Designing a minibinder against a sugar O-acetyltransferase

The target, a sugar O-acetyltransferase from Micrococcales (possibly one domain of it): MLNIADDADIDAQVVFNHSDRVTITVGANTRIYRGSEFTGDILVGSDVFINRDCYVRPNTTIGDRVNIGPFVRLVTDTHDVGPHERRAGTVRHDAIVIGDGSWIGASSTVLAGVRIGAGSVVAAGSVVTDDVPDDVVVAGVPAKIVKRLAR

The starting binder, 90 residues long: MATERELRRRIRRLDRRIERRLRELRRLAREPGARAGLAAAAAELESWRLVARYALRTDMERLELKGLVQIMENQINRADDEIDRYRGGQ

Predicted structure:
């Protein structure tokens, strides 16, 4: 299923991979730019801005008033670590949750199972490997807290 | 057209159905020879329960609630498929 709010502004080149068993929802006043690809199940909130060429994998929730820069990758895909003969074991999609009001900087990657707290900032070019609390700035590879923000 | 109130009632019912599937998935995942897919299905269900709890505490809009209902139904179906695969392999 594909549920897009009537007032959402979705570029024609955005790809939504959905079916009768896979749902993508995009809330009110949300804008999504060209080249971005979504594979459900995905829930995108209201008043969200998603820039060009983003890659959003299954089991992702994006909250309200989130800004996502260009070339951001939200990669829920992971594997159990297998034996020497094949390290990538059984695939799974560990949830990514982007908290309300957060800002994900350009070219950042958020890894499987990560929760980004509300009102937090991921600096451009970061790789987020661990949960981010509310109201902080994280930066780097791997991303670390570099600043705390006032509410 | 379902109202926000009706959708919230459906989400509460779906959450109880998910809880029953989680109990079954966790029990089966502990058996000798259990497949990794059982544990993965349980993890996916748990994450959507957190979204459901958030939705029930907030003013989430009707379209988002409708989407969440559909997703919760999809996740239950995936869990049932995984349980059936495990039992069919017995």
């Amino acid at each position: 299923m594909l549920n897009i709010a009537d007032d959402a502004d979705i570029d024609a080149q955005v790809v939504f991979n959905h079916s009768d068993r896979v749902t993508i929802t995009v809330g009110a006043n949300t804008r999504i730019y060209r080249g971005s690809e979504f594979t459900g199940d995905i829930l995108v909130g209201s008043d969200v801005f998603i820039n060009r060429d983003c890659y959003v994998r299954p089991n992702t929730t994006i909250g309200d008033r989130v800004n996502i820069g260009p070339f951001v990758r939200l990669v829920t895909d992971t594997h159990d670590v297998g034996p020497h003969e094949r390290r990538a074991g059984t695939v799974r999609h560990d949830a990514i949750v982007i908290g309300d009001g957060s800002w994900i900087g350009a070219s950042s990657t958020v890894l499987a199972g990560v929760r980004i707290g509300a009102g937090s900032v991921v600096a451009a070019g970061s790789v987020v490997t661990d949960d981010v609390p509310d109201d902080v700035v994280v930066a780097g590879v791997p991303a670390k807290i570099v600043k705390r923000l006032a509410r | 057209m379902a109202t926000e109130r009706e959708l919230r009632r459906r989400i509460r019912r779906l959450d109880r159905r998910i809880e029953r599937r989680l109990r079954e998935l966790r029990r089966l995942a502990r058996e000798p020879g259990a497949r990794a897919g059982l544990a993965a299905a349980a993890a996916e269900l748990e994450s959507w329960r957190l979204v459901a709890r958030y939705a029930l505490r907030t003013d989430m809009e009707r379209l988002e609630l409708k989407g969440l209902v559909q997703i919760m139904e999809n996740q239950i179906n995936r869990a049932d498929d995984e349980i059936d695969r495990y039992r069919g392999g017995q």

The binder lays its second and third helices across strands and loops of the target. Helix 3 covers the target's Asn3, Arg21, Thr23 and Asp41, while helix 2 reaches the target's Leu43, Asn59, Thr61 and Arg92. Every structure and outcome here is computed, and nothing has been measured in the laboratory.

Each variant is made from the baseline, the best design so far, and compared with it. Residues belong to the binder unless identified as the target's.

1. Is mutating Gln70 to Arg and Gln75 to Asn harmful or helpful? Very harmful, the prediction says. In the baseline, these helix 3 glutamines hydrogen-bond to the target's Asn3 and Asp41, respectively. The variant cannot be placed reliably on the target. A longer, charged side chain at 70 or a shorter reach at 75 could upset those bonds, but we cannot tell which matters.

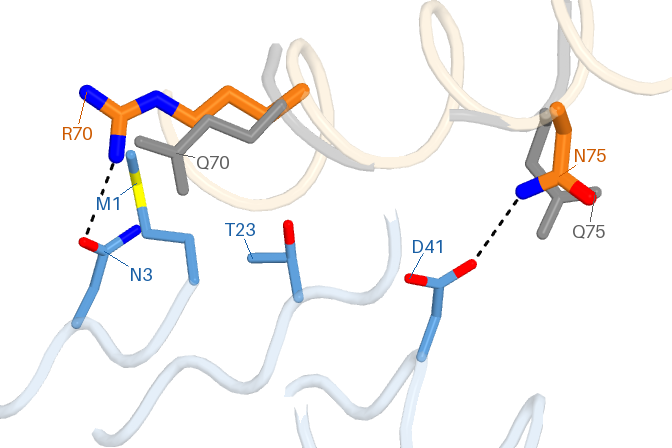
Gln70 to Arg and Gln75 to Asn, with old side chains in gray, new ones in orange, and the target's Met1, Asn3, Thr23 and Asp41 in blue. Each close-up shows one of several predicted models, with close polar atoms joined by dashes; a bond that most other predictions lack is treated as absent in the text.

2. Might a variant with Met60 to Val, Arg78 to Leu and Asp81 to Lys bind more poorly? Yes, far poorer binding is expected. Met60 rests on the target's Leu43, while Arg78 and Asp81 form salt bridges with the target's Asp41 and Arg21. No convincing complex emerges for the variant, plausibly because one paired charge is removed and the other reversed.

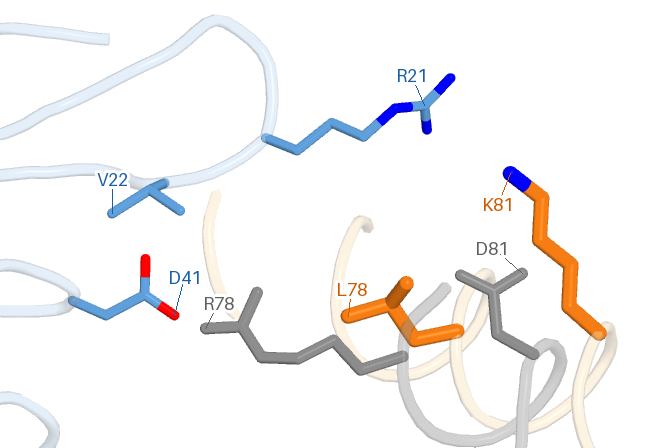
Asp81 to Lys and Arg78 to Leu beside the target's Arg21, Val22 and Asp41.

3. Does binding get worse or better with Ala43 to Ser, Thr58 to Arg and Glu64 to Ile? Better, by prediction. Positions 43 and 58 previously lack steady partners; now Ser43 hydrogen-bonds to the target's Asp94, and Arg58 pairs with its Asp100. Ile64 makes only light contact, but it removes a negative charge near the target's Asp64. Any of these could help, and all three mutations enter the baseline.

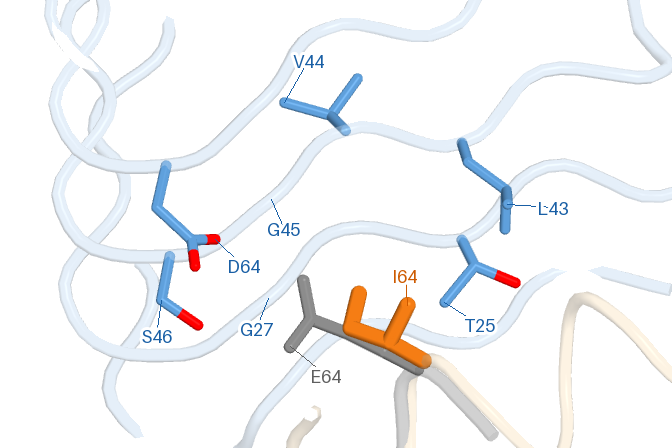
Glu64 to Ile among the target's Thr25, Leu43, Gly45 and Asp64.

4. What is the impact of Ser43 to Tyr, Glu44 to Ala and Gln70 to Ile? Predicted binding strength falls sharply. Ile70 cannot reproduce the glutamine's hydrogen bond to the target's Asn3, and tyrosine may be too large where serine meets the target's Asp94. Glu44 has only glancing contacts to lose. With no trustworthy arrangement for the variant, these explanations remain inferences.

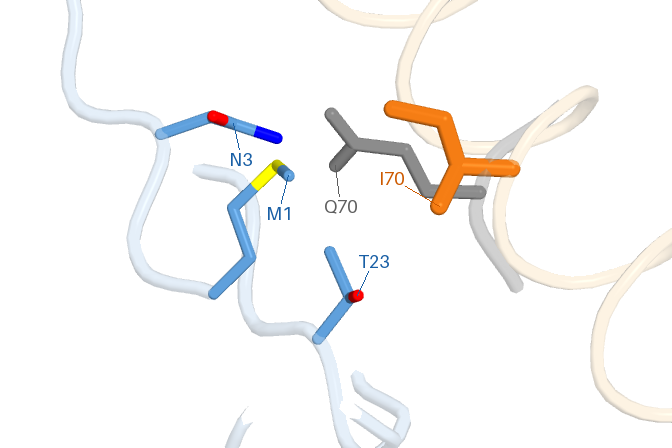
Gln70 to Ile near the target's Met1, Asn3 and Thr23.

5. Is combining Arg10 to Glu, Gln75 to Arg and Asn77 to Arg harmful or helpful? Neither, as modelled. Position 10 stays off the interface. Arg75 turns a hydrogen bond with the target's Asp41 into a salt bridge and also bonds to its Asn59. However, Arg77 brings positive charge against the target's Arg21, which loses its bridge to the binder's Asp81. Gain and loss may cancel, and the baseline stands.

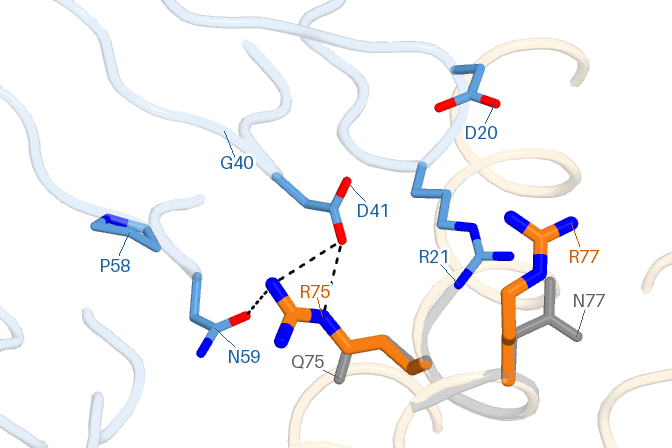
Gln75 to Arg and Asn77 to Arg with the target's Arg21, Asp41 and Asn59.

6. Should we expect Glu61 to Leu to weaken binding? Yes, weaker binding is predicted. This loop glutamate hydrogen-bonds to the target's Ser46 and the backbone of its Ala28. Leucine lies against the target's Gly27 and Ala28 but makes neither bond, suggesting that this spot prefers a polar partner. Arg58 also ends up near the like charge of the target's Arg65.

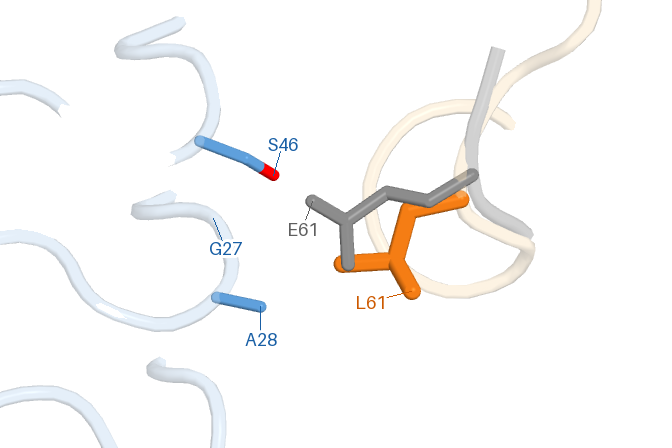
Glu61 to Leu beside the target's Gly27, Ala28 and Ser46.

7. Can you tell whether binding gets worse or better with Ser47 to Ala? Most likely neither, according to the computation. Both small side chains merely graze the target's Ala95, so the hydroxyl seems to contribute little. Ser47 stays.

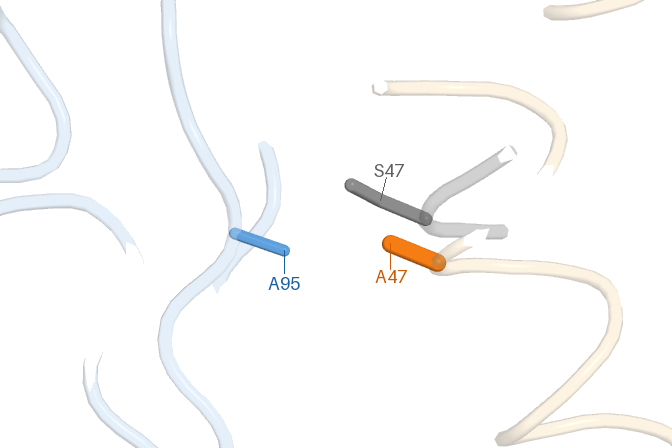
Ser47 to Ala next to the target's Ala95.

8. What does Met60 to Pro do to binding strength? Predicted strength increases, and Pro60 joins the baseline. By this stage Met60 has no lasting contact with the target, and proline has none either, although Trp48 gains packing against the target's Ile42. Proline restricts the backbone, so it may steady the loop between the two binding helices.

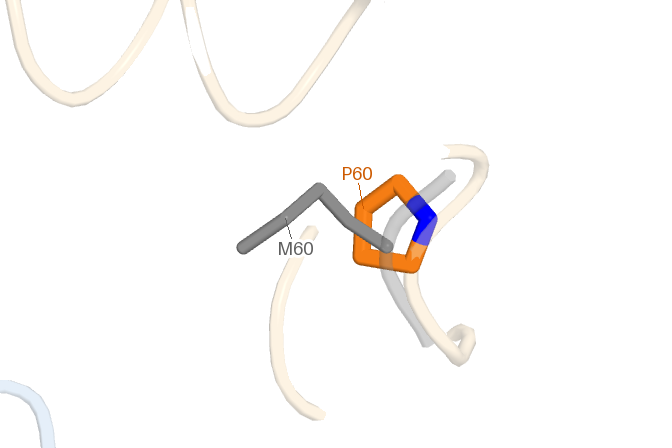
Met60 to Pro, with no target residue near enough to draw.

9. Do Ile64 to Tyr, Gly67 to His and Asn74 to Val harm or help? They do great harm to predicted binding. Ile64 sits on the target's Leu43, and Gly67 skims its Asn3, Thr23 and Thr25, perhaps leaving little room for rings. Valine also lacks the amide with which Asn74 bonds to the target's Thr23, Asp41 and Arg21 backbone. The variant finds no dependable placement, so we cannot separate crowding from lost bonds.

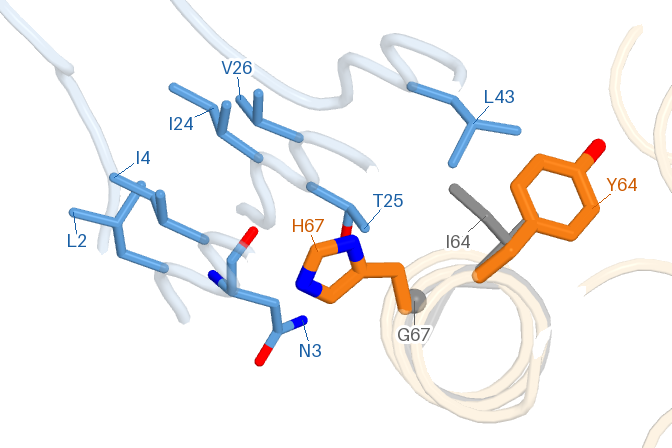
Ile64 to Tyr and Gly67 to His, laid onto the earlier design's pose, near the target's Asn3, Thr25 and Leu43.

10. Might Val51 to His with Gln70 to His bind more poorly? Yes, much poorer binding is expected. Locally, little looks amiss: His70 keeps the glutamine's contacts, and His51 adds a hydrogen bond to the target's Thr61 and broader packing. Elsewhere some contacts form, but Trp48 leaves the target's Ile42, Tyr54 loses its bond to the target's Asp100, and Leu63 leaves the target's Asn3. The binder may be sitting less well as a whole.

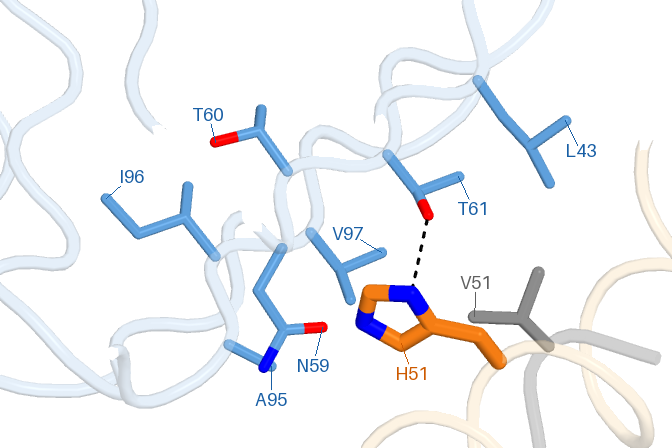
Val51 to His among the target's Thr61, Ala95 and Val97.

11. Is binding worse or better with Ala40 to Leu and Ile64 to Ala? Far worse, as computed. Leu40 still meets the target's Arg92, but Ala64 hardly reaches the target's Leu43, probably leaving a gap. The hydrogen bonds from Tyr54 to the target's Asp100 and from Asn74 to the target's Asp41 also disappear, as does the contact of Trp48 with the target's Ile42.

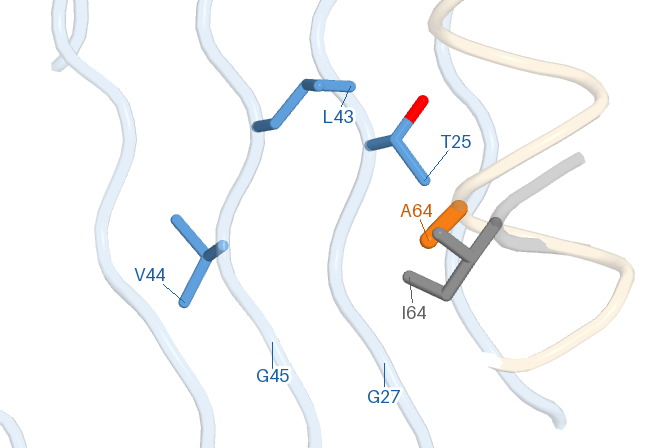
Ile64 to Ala facing the target's Thr25, Leu43 and Gly45.

12. How do Arg58 to Leu and Leu63 to Phe affect binding strength? It drops steeply in the prediction. Leu58 escapes the like charge of the target's Arg65 but gives up the salt bridge to its Asp100. Phe63 extends the leucine's contacts to the target's Thr25 and Gly27, while Trp48 comes off the target's Ile42 and Leu43, and Tyr54 loses its hydrogen bond. The larger ring may shift the helices, though neither mutation is tested alone.

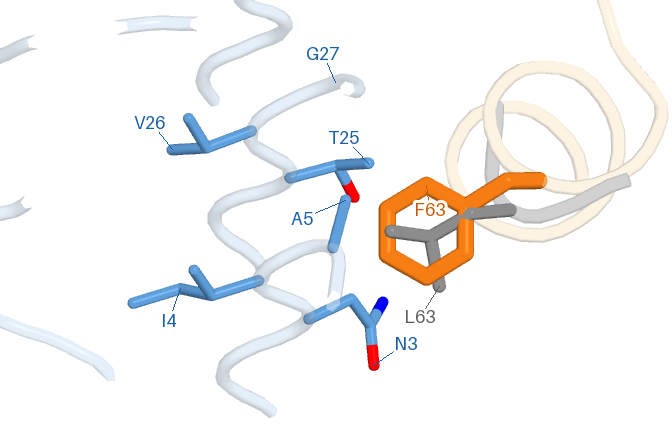
Leu63 to Phe against the target's Asn3, Ile4, Ala5, Thr25 and Gly27.

13. Is mutating Glu4 to Lys and Leu50 to Gly harmful or helpful? Helpful, the prediction suggests, and both pass into the baseline. Neither position 4 in helix 1 nor position 50 in helix 2 touches the target consistently, before or after. The contacts do not explain this gain.

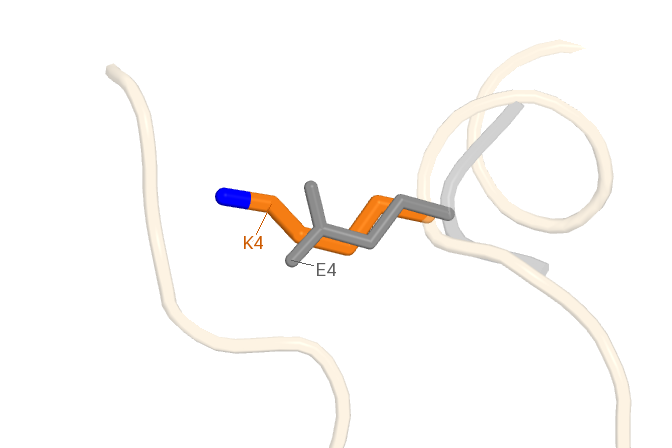
Glu4 to Lys, with no target residue within drawing range.

14. Would you expect poorer binding from Glu44 to Gln? No; predicted binding is similar. Both side chains lean from helix 2 onto the target's Asn59, and glutamine adds a hydrogen bond to the backbone of the target's His93. Such a bond may only replace one made with water. The baseline keeps Glu44.

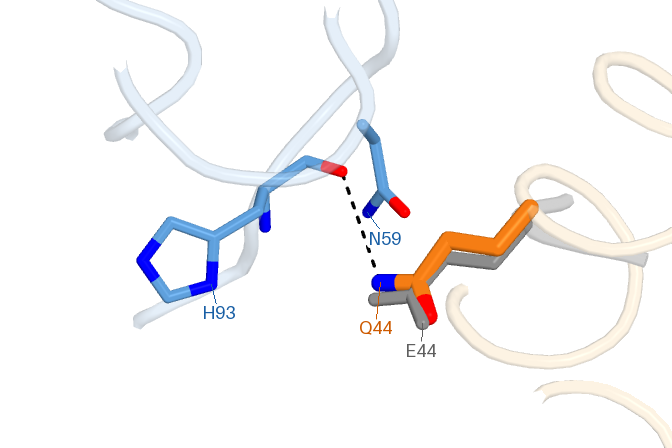
Glu44 to Gln with the target's Asn59 and His93.

15. Which way does binding go with Glu44 to Ser and Gln75 to Leu? It is predicted to worsen. Ser44 gains a hydrogen bond to the target's Asn59, but Leu75 cannot bond to the target's Asp41, and neighboring Asn74 loses its bonds to that aspartate and the target's Thr23. A nonpolar side chain beside the carboxylate probably unsettles this network.

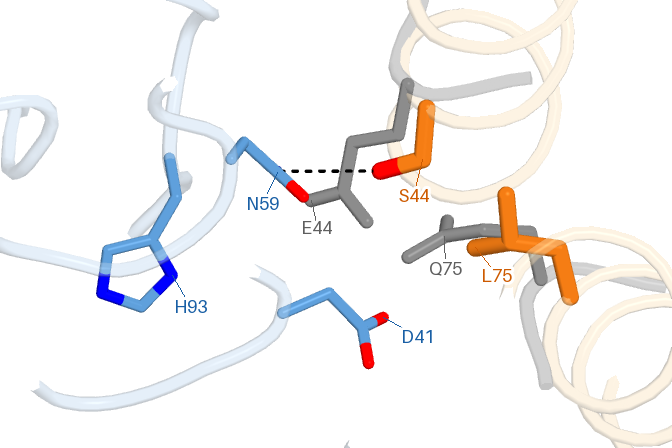
Glu44 to Ser and Gln75 to Leu near the target's Asp41, Asn59 and His93.

16. What is the effect of Ala40 to Pro, Ser43 to Asn and Ile71 to Met? Modelled binding strength decreases. Position 40 moves from the target's Arg92 to its Thr90, and Asn43 takes up the arginine contact. Met71 spreads onto the target's Ile42 and Leu43, while Trp48 loses its packing on both and on the target's Asp41. Methionine may compete with tryptophan for that surface, and proline may distort helix 2.

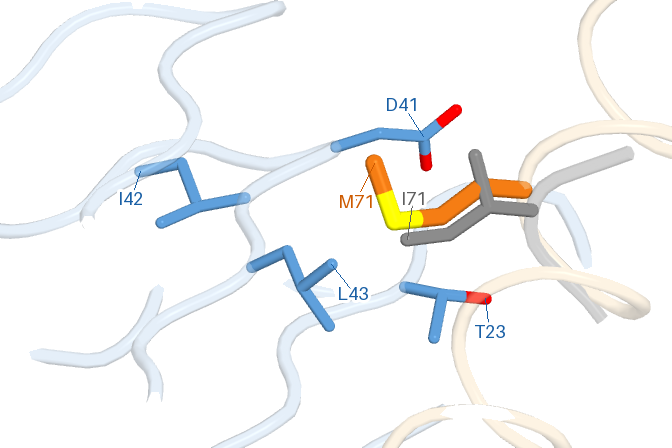
Ile71 to Met over the target's Thr23, Asp41, Ile42 and Leu43.

17. Are Ala40 to Pro, Leu63 to Lys and Gln70 to Arg together harmful or helpful? Strongly harmful, by prediction. All three positions keep their packing partners, and Lys63 adds a backbone hydrogen bond with the target's Asn3, but Arg70 loses the glutamine's bond to that residue. The cost of partly burying two charges, or of putting proline in a helix, could also contribute.

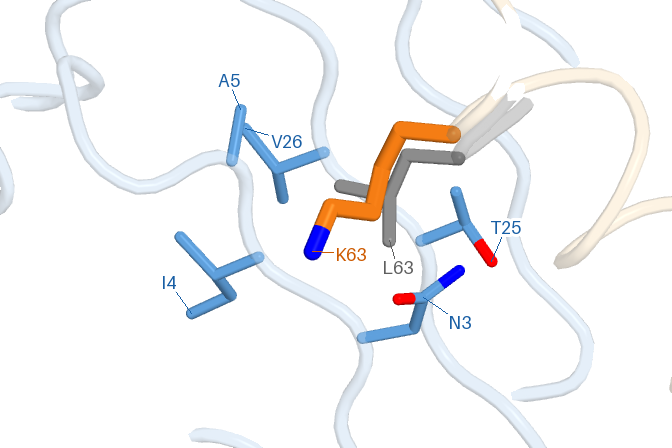
Leu63 to Lys beside the target's Asn3, Ile4 and Ala5.

The best design overall is variant 13, which is predicted to bind far better than the start. It carries Glu4 to Lys, Ala43 to Ser, Leu50 to Gly, Thr58 to Arg, Met60 to Pro and Glu64 to Ile.

Its sequence: MATKRELRRRIRRLDRRIERRLRELRRLAREPGARAGLAAAASELESWRGVARYALRRDPERLILKGLVQIMENQINRADDEIDRYRGGQ

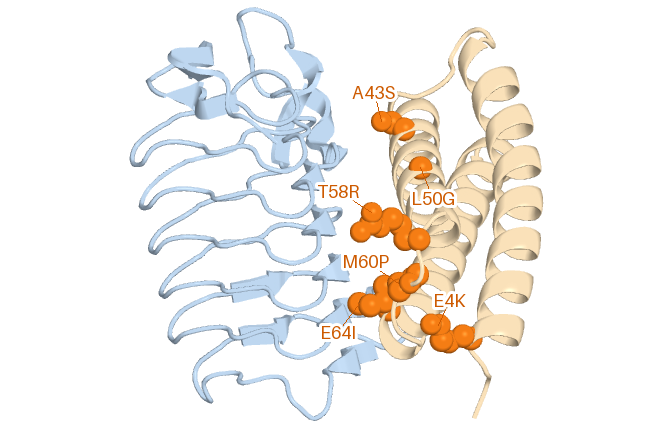
The final complex, with the target in pale blue, the binder in pale orange, and side chains that differ from the start as orange spheres.

So what does this target want from a binder? The predictions favor a closely fitted hydrophobic center, with Trp48 on the target's Asp41, Ile42 and Leu43, supported by medium-sized aliphatic side chains at binder positions 51, 63, 64 and 71. Along helix 3 they favor matched polar groups: Gln70 for the target's Asn3, Asn74 and a hydrogen-bond donor at 75 for its Asp41, and Arg78 and Asp81 opposite its Asp41 and Arg21. Every variant that replaces Gln70 fares far worse, though always in company with other mutations.

Around the connecting loop, the predictions favor proline at 60, a hydrogen-bonding glutamate at 61, and keeping Tyr54 bonded to the target's Asp100. They argue against swapping bonded polar groups for nonpolar ones and, more tentatively, against an acid or a very small side chain at 64. They also discourage added bulk that gains local contacts while drawing Trp48 off the target.